# A minibinder for the loader and inhibitor of G40P

We begin with a 94-residue helical minibinder lying against the loader and inhibitor of G40P protein from Planococcaceae, or possibly one domain of it.

Target: MTKQDSEAIWDIFKEIVSLIRYCFLSNEDKFEFNLKQLKEKYWFEQLLLKVPYLLPLIEEDKELRDYLTSRKNVNSLLREKDERKKFKEWLEIKSNNNF

Starting binder: QKYSRRYSKRIFRIFRFLRRFLQNGTPEDKKKLKKILKIIIKKAKSATESDADSDFNASSDSILEDLFDFLDKLASSGNTPNIADFLIRRLRAA

The predicted pose of the binder on its target:
Amino acid sequence: MTKQDSEAIWDIFKEIVSLIRYCFLSNEDKFEFNLKQLKEKYWFEQLLLKVPYLLPLIEEDKELRDYLTSRKNVNSLLREKDERKKFKEWLEIKSNNNF
Amino acid sequence: QKYSRRYSKRIFRIFRFLRRFLQNGTPEDKKKLKKILKIIIKKAKSATESDADSDFNASSDSILEDLFDFLDKLASSGNTPNIADFLIRRLRAA
């Protein structure tokens, strides 16, 4: 509590600034921001290793781009295992259909 | 893009408020400010998810600017003893 309250306040302020900047981003920049955040997650890194060419697929497929442009959708993936499972199944289907 | 200059000025004002407050505030004042910032971050997260239907996110920008304008006005008023409680009430109402 008393330790590092000032440091915590600065960290929260920096996050608020980042969220505000997100609101000003174009759809293309929102997609890139959201994808970068997903790339930081272990489960997503494992998925990129498992499914060949998954990253080019995500970047080229309109449905996947539109889905990942939505902050609400990405937050659901980050918070809910059931949404991640559905997303993984969707990616595997799209990957198989492209090849 | 042109929003970033107006936005930067408001962030800079909040930054100066935070510096002054952290330098001069008691541990109790810092605890209250932390609570206020947690309320603001919740509103900011909600704004990012609302997907204001336009490419420029005008509705999200308006909400956040109003919140920061509100904080800036209160910081400029010099009414320090009750700032935390007053801000909490105003932010919840907005």
């Amino acid at each position: 509590m008393t330790k590092q309250d000032s440091e915590a306040i600065w960290d929260i302020f920096k996050e608020i600034v980042s969220l505000i900047r997100y609101c000003f981003l174009s759809n293309e920049d929102k997609f890139e921001f959201n994808l970068k955040q997903l790339k930081e997650k272990y489960w997503f890194e494992q998925l990129l290793l498992k499914v060949p060419y998954l990253l080019p697929l995500i970047e080229e497929d309109k449905e996947l781009r539109d889905y990942l442009t939505s902050r609400k959708n990405v937050n659901s993936l980050l918070r809910e295992k059931d949404e991640r499972k559905k997303f993984k199944e969707w990616l595997e289907i799209k990957s198989n259909n492209n090849f | 893009q042109k929003y970033s200059r107006r936005y930067s000025k408001r962030i800079f004002r909040i930054f100066r408020f935070l510096r002054r407050f952290l330098q001069n505030g008691t541990p109790e004042d810092k605890k209250k400010l932390k609570k206020i910032l947690k309320i603001i971050i919740k509103k900011a997260k909600s704004a990012t998810e609302s997907d204001a239907d336009s490419d420029f996110n005008a509705s999200s920008d308006s909400i956040l600017e109003d919140l920061f304008d509100f904080l800036d006005k209160l910081a400029s008023s010099g009414n320090t003893p009750n700032i935390a409680d007053f801000l909490i009430r105003r932010l919840r109402a907005a």

All the structures and binding outcomes we discuss are computed, not measured. The binder's first helix runs past target W10, F13 and V17. Its second follows target I9, I12, I16 and L19 toward R71 and K72, and its third meets target I20. Every substitution is in the binder, and each trial starts from the running best.

## Trial 1: D55Q/L64W

Binder D55, in a loop, has no steady target contact, while L64, in helix 3, rests on target I20. Introduced into the running best, D55Q/L64W produces no net change in predicted binding, so we leave it behind. Tryptophan keeps target I20 and reaches C23, suggesting room for a larger hydrophobe but no reward.

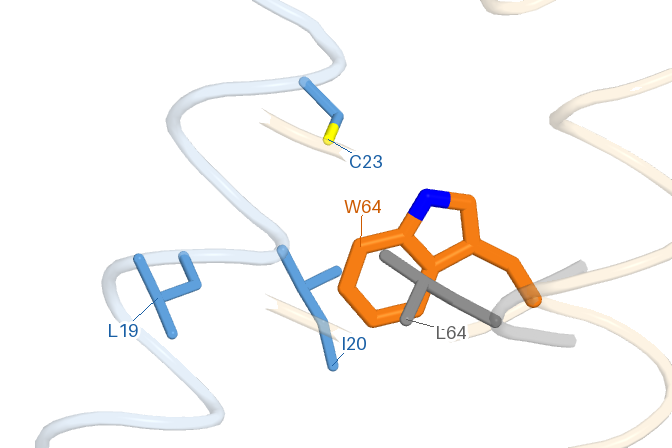
L64W beside target L19, I20 and C23, with the old side chain gray, the new one orange and target residues blue. In every panel, a dashed line is a polar contact in that particular model; a bond that most other predictions lack is treated as absent in the text.

## Trial 2: R19K/T48A/D69A

Binder R19 lies against target W10, T48 touches target L19, Y22, C23 and R71, and D69 has no lasting contact. With R19K/T48A/D69A, the binder is predicted to rank alongside the running best, which stays. Lysine still covers target W10, but A48 retains only target Y22, so threonine's wider reach looks dispensable.

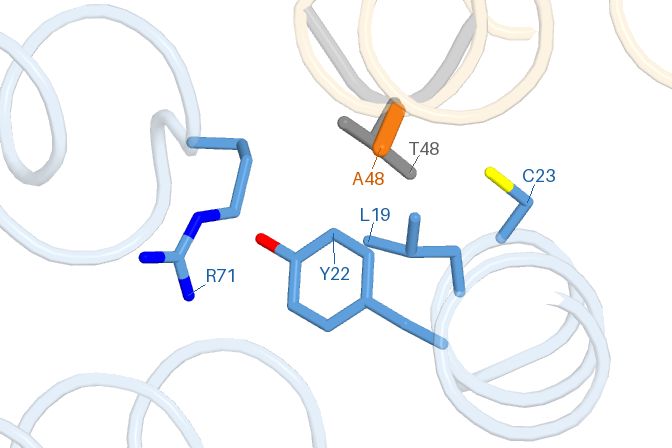
T48A with target L19, Y22, C23 and R71.

## Trial 3: F15T/L18M/K45Q

In binder helix 1, F15 touches target W10, and L18 touches W10 and F13. Binder K45 forms a salt bridge with target E15 and touches L19. In the F15T/L18M/K45Q variant, the modelled interaction is strengthened, giving a new running best. The salt bridge goes, while the packing partners of all three positions remain. Flexible methionine may fit the aromatic rings better, but we cannot separate the substitutions.

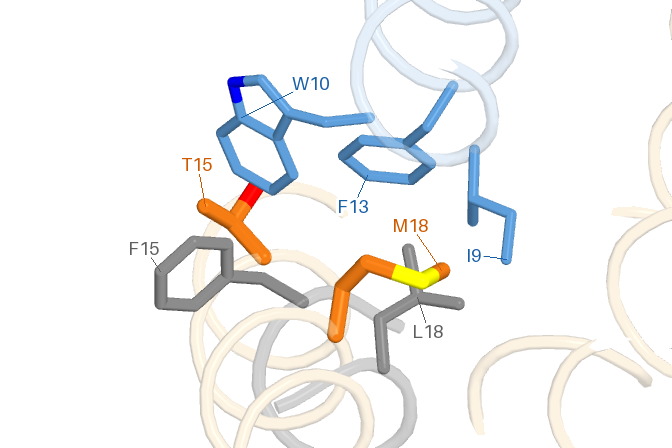
L18M and F15T with target I9, W10 and F13.

## Trial 4: K30E/I40K

In helix 2, binder K30 hydrogen-bonds to target S6 and touches I9, while I40 sits on target I16. K30E/I40K produces a large loss in predicted binding and is discarded. The variant cannot be placed reliably. Glutamate may be repelled by target D5, or lysine may put a charge against a hydrophobic surface.

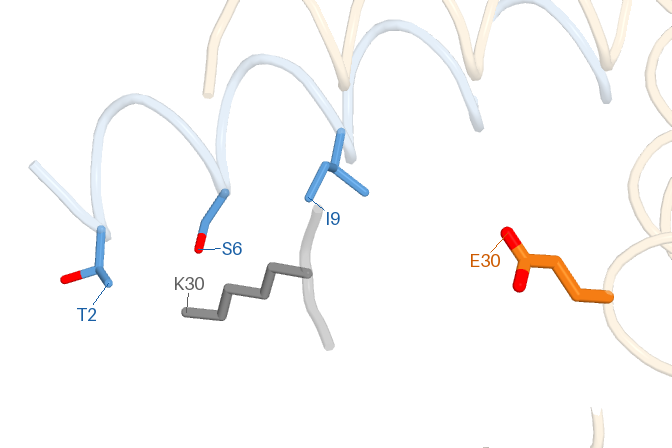
K30E, laid onto the earlier design's pose, with target T2, S6 and I9.

## Trial 5: I14A/F56Q

Binder I14 leans on target F13, and F56, in a loop, holds no steady contact. With I14A/F56Q, the binder is predicted to rank above the running best and replaces it. Alanine still touches target F13, Q56 makes no lasting contact, and binder L64 loses target I20. Less bulk may let helix 1 settle, though the contacts do not explain the gain.

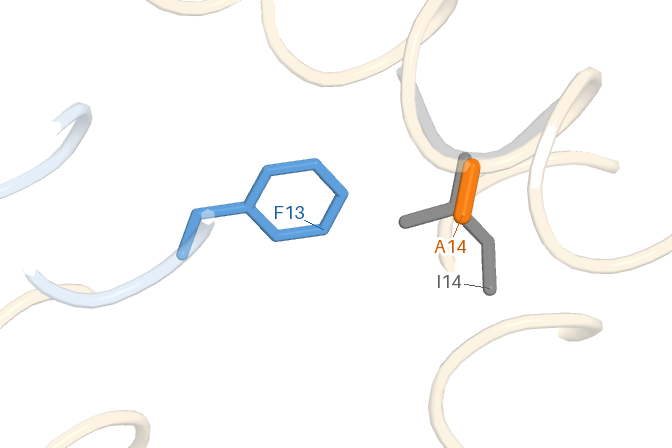
I14A next to target F13.

## Trial 6: Y3F/L22Y/L37F

Binder Y3, in the opening loop, touches target F24. Binder L22 nestles among target S6, I9 and W10, and L37 meets target I9 and I16. In the Y3F/L22Y/L37F variant, the computed interaction is greatly weakened, and we set it aside. No trustworthy pose emerges. Aromatic rings may overfill the spaces that the leucines occupy.

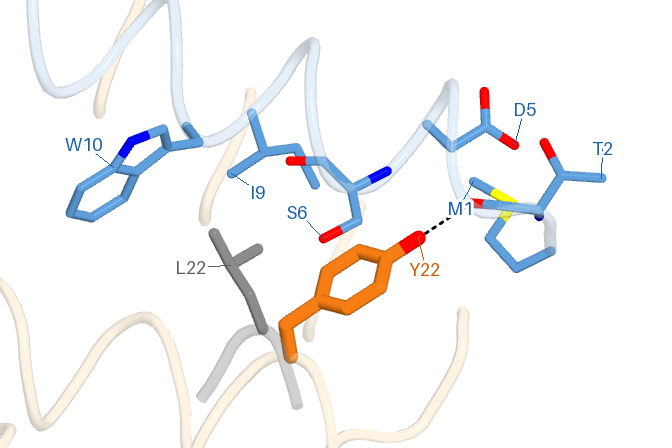
L22Y with target M1, T2, D5, S6, I9 and W10.

## Trial 7: A14M/K31R/L64E

Binder A14 touches target F13, K31 has no steady partner, and L64 now rests on target C23. A14M/K31R/L64E produces a steep loss in predicted binding and is dropped. The binding geometry becomes uncertain. Since position 64 tolerates tryptophan, burying a carboxylate there is a plausible cost, although methionine could also crowd target F13.

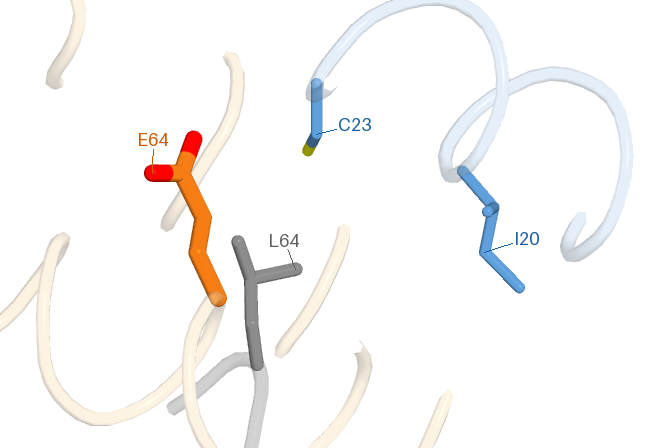
L64E beside target I20 and C23.

## Trial 8: E49G/F68Y

Binder E49, in helix 2, lies against target R71 and K72 and hydrogen-bonds to N75. F68, in helix 3, covers target I20 and F24. With E49G/F68Y, the binder is expected to rank far below the running best, which stands. Without a dependable pose, we can only infer why: glycine removes an acid from a basic patch, while tyrosine brings a hydroxyl to a nonpolar one.

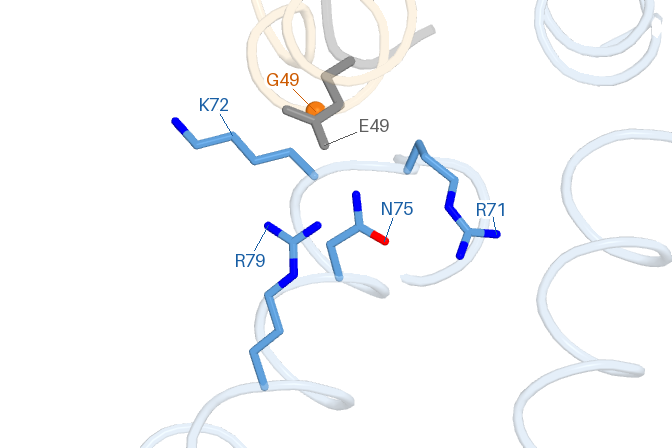
E49G with target R71, K72, N75 and R79.

## Trial 9: Y7V/M18H

In helix 1, binder Y7 touches target F24, and M18 spans target W10 and F13. In the Y7V/M18H variant, the predicted interaction is much weakened, so neither substitution stays. The binder shifts, V7 has no steady contact, and H18 keeps only target W10. Binder T15, L64 and F68 lose contacts too. Valine may be too short, or histidine too polar.

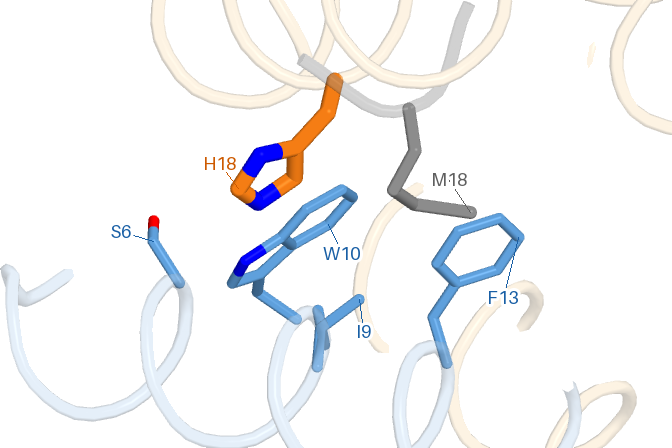
M18H with target S6, I9, W10 and F13.

## Trial 10: Y3L/L22N/T48I

Binder Y3 touches target F24, L22 meets target S6, I9 and W10, and T48 meets target L19, Y22 and R71. Y3L/L22N/T48I produces a loss in modelled binding and is not kept. Binder L3 adds target R21, and I48 adds target C23. N22 hydrogen-bonds to the backbone of target S6 but gives up I9 and W10, and that lost hydrophobic cover may outweigh the additions.

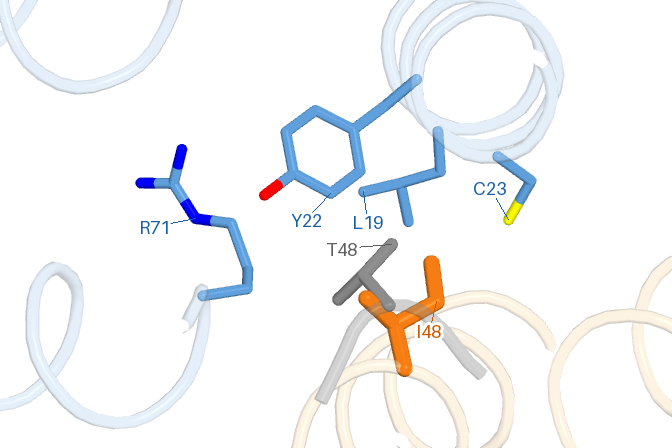
T48I with target L19, Y22, C23 and R71.

## Trial 11: S8E/S60G

Neither binder S8, in helix 1, nor S60, in helix 3, contacts the target steadily. With S8E/S60G, the binder is predicted to rank above the running best, and we carry both forward. E8 forms a salt bridge with target R21, while G60 still lacks a partner. The charge pair is the likelier explanation, though it is not tested alone.

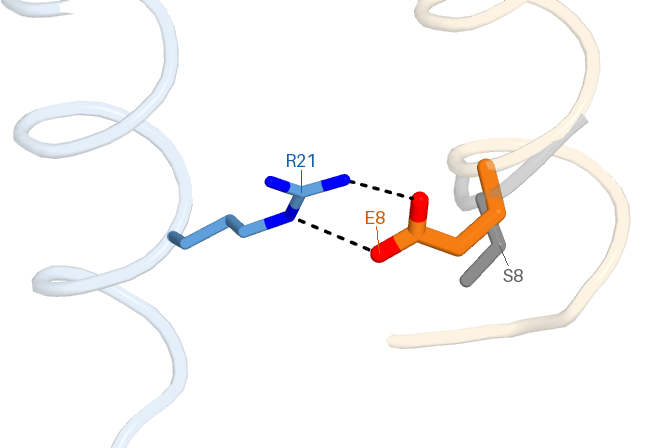
S8E beside target R21.

## Trial 12: I40V/E49D

Binder I40 sits on target I16. Binder E49 touches target R71 and K72, hydrogen-bonds to N75 and now pairs with R79. In the I40V/E49D variant, the computed interaction is weakened, so the running best holds. Valine retains target I16, but aspartate only grazes target R71, K72 and N75 and loses the salt bridge. The same charge on a shorter side chain apparently falls short.

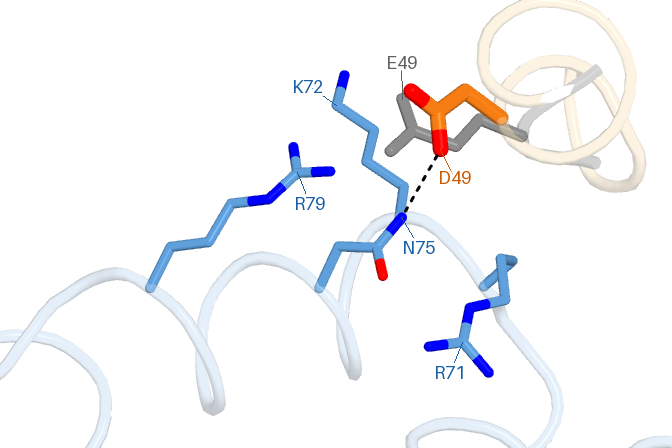
E49D with target R71, K72, N75 and R79.

## Trial 13: Y7L/I36R

Binder Y7 rests on target F24, and I36, in helix 2, has no regular contact. Y7L/I36R produces no net change in predicted binding and is not adopted. Leucine keeps target F24, R36 finds no steady partner, and contacts around the binder's opening loop and helix 3 rearrange. Position 7 seems to need hydrophobic reach more than a ring.

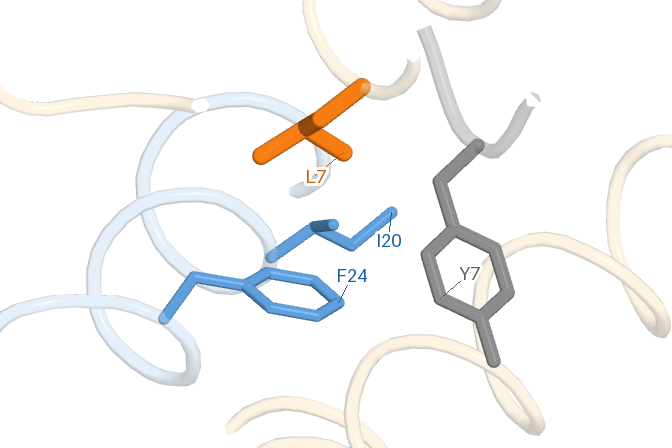
Y7L with target I20 and F24.

## Trial 14: I11T/L67R

Binder I11, in helix 1, meets target V17, and L67, in helix 3, meets target I20. With I11T/L67R, the binder is predicted to rank far below the running best, and we discard it. Its placement is unreliable. Both substitutions bring polar groups to aliphatic partners, so either could be responsible.

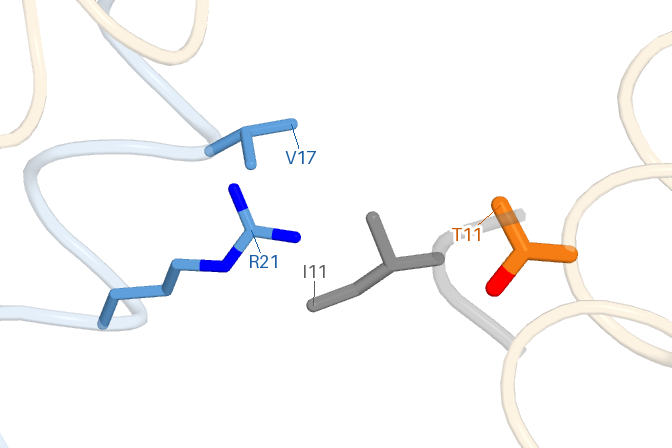
I11T, laid onto the earlier design's pose, with target V17 and R21.

## Trial 15: Q1H/E49Q

Binder Q1 just brushes target F24, while E49 engages target R71, K72, N75 and R79. In the Q1H/E49Q variant, the modelled interaction is sharply weakened, leaving the running best in place. H1 has no steady contact, and Q49 keeps only target K72. Glutamine has glutamate's length without its charge, so position 49 probably needs both.

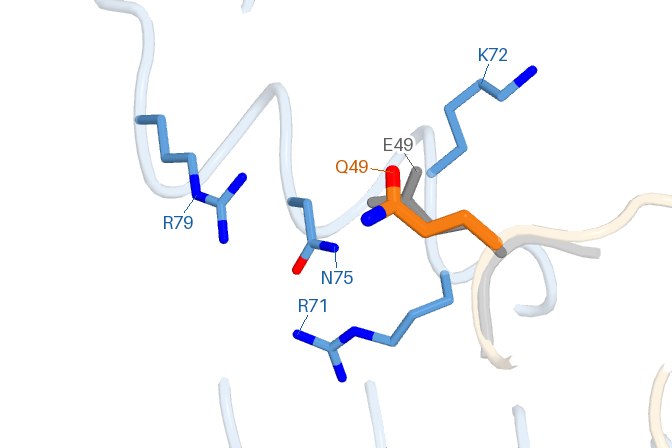
E49Q with target R71, K72, N75 and R79.

## Trial 16: Y3A/I41K/T48A

Binder Y3 touches target F24, I41 touches target I12, E15 and I16, and T48 touches target L19, Y22 and R71. Y3A/I41K/T48A produces no net change in predicted binding and is not retained. Lysine keeps target I12 and I16 and forms a salt bridge with E15. That may offset losses elsewhere: A3 loses its contact, A48 keeps only target Y22, and helix 3 loses packing.

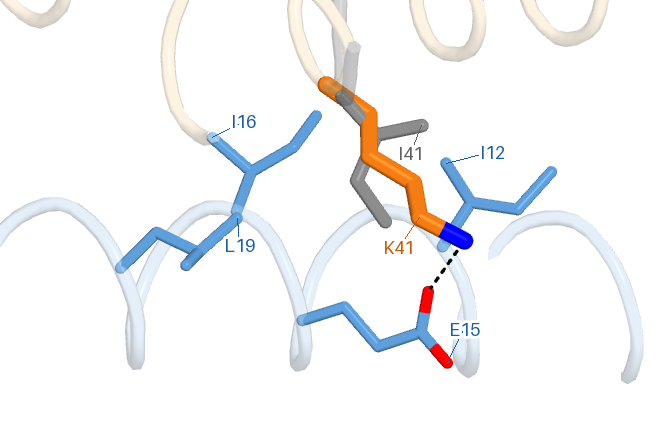
I41K with target I12, E15, I16 and L19.

## The final design

The overall best comes from trial 11 and carries S8E/I14A/F15T/L18M/K45Q/F56Q/S60G. It is predicted to bind far better than the start, with a confidently modelled interface.

Final binder: QKYSRRYEKRIFRATRFMRRFLQNGTPEDKKKLKKILKIIIKKAQSATESDADSDQNASGDSILEDLFDFLDKLASSGNTPNIADFLIRRLRAA

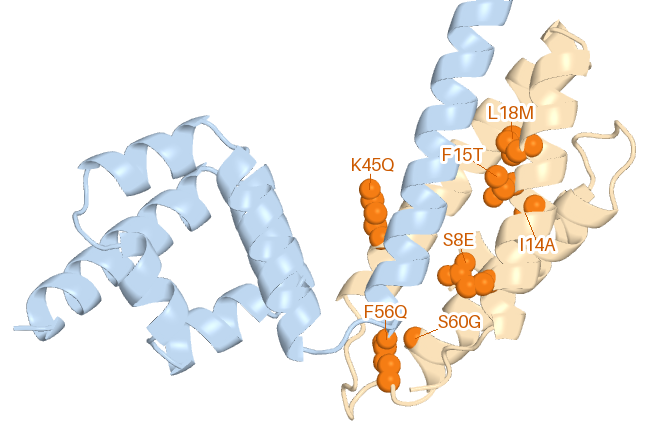
The final complex, with the target pale blue, the binder pale orange and side chains that differ from the start as orange spheres.

## What this target wants

Remember that substitutions come in groups, so preferences at single positions are inferences. The predictions favor continuous hydrophobic cover: binder M18 and L22 around target W10, I11 on target V17, L37 and I40 along target I16, and L64, L67 and F68 around target I20, C23 and F24. Small residues at binder positions 14 and 15 suit target F13 and W10.

Around that surface, they favor binder E49 at target N75 and R79, E8 opposite target R21, and K30 and K34 near target S6 and D5. Binder positions 3 and 48 tolerate alanine, 7 leucine and 41 lysine, without predicted gain.

The predictions argue against shortening or neutralizing binder E49, reversing the charge at 30, crowding 22 and 37 with rings, and putting polar or charged side chains at 11, 18, 22, 40, 64 or 67.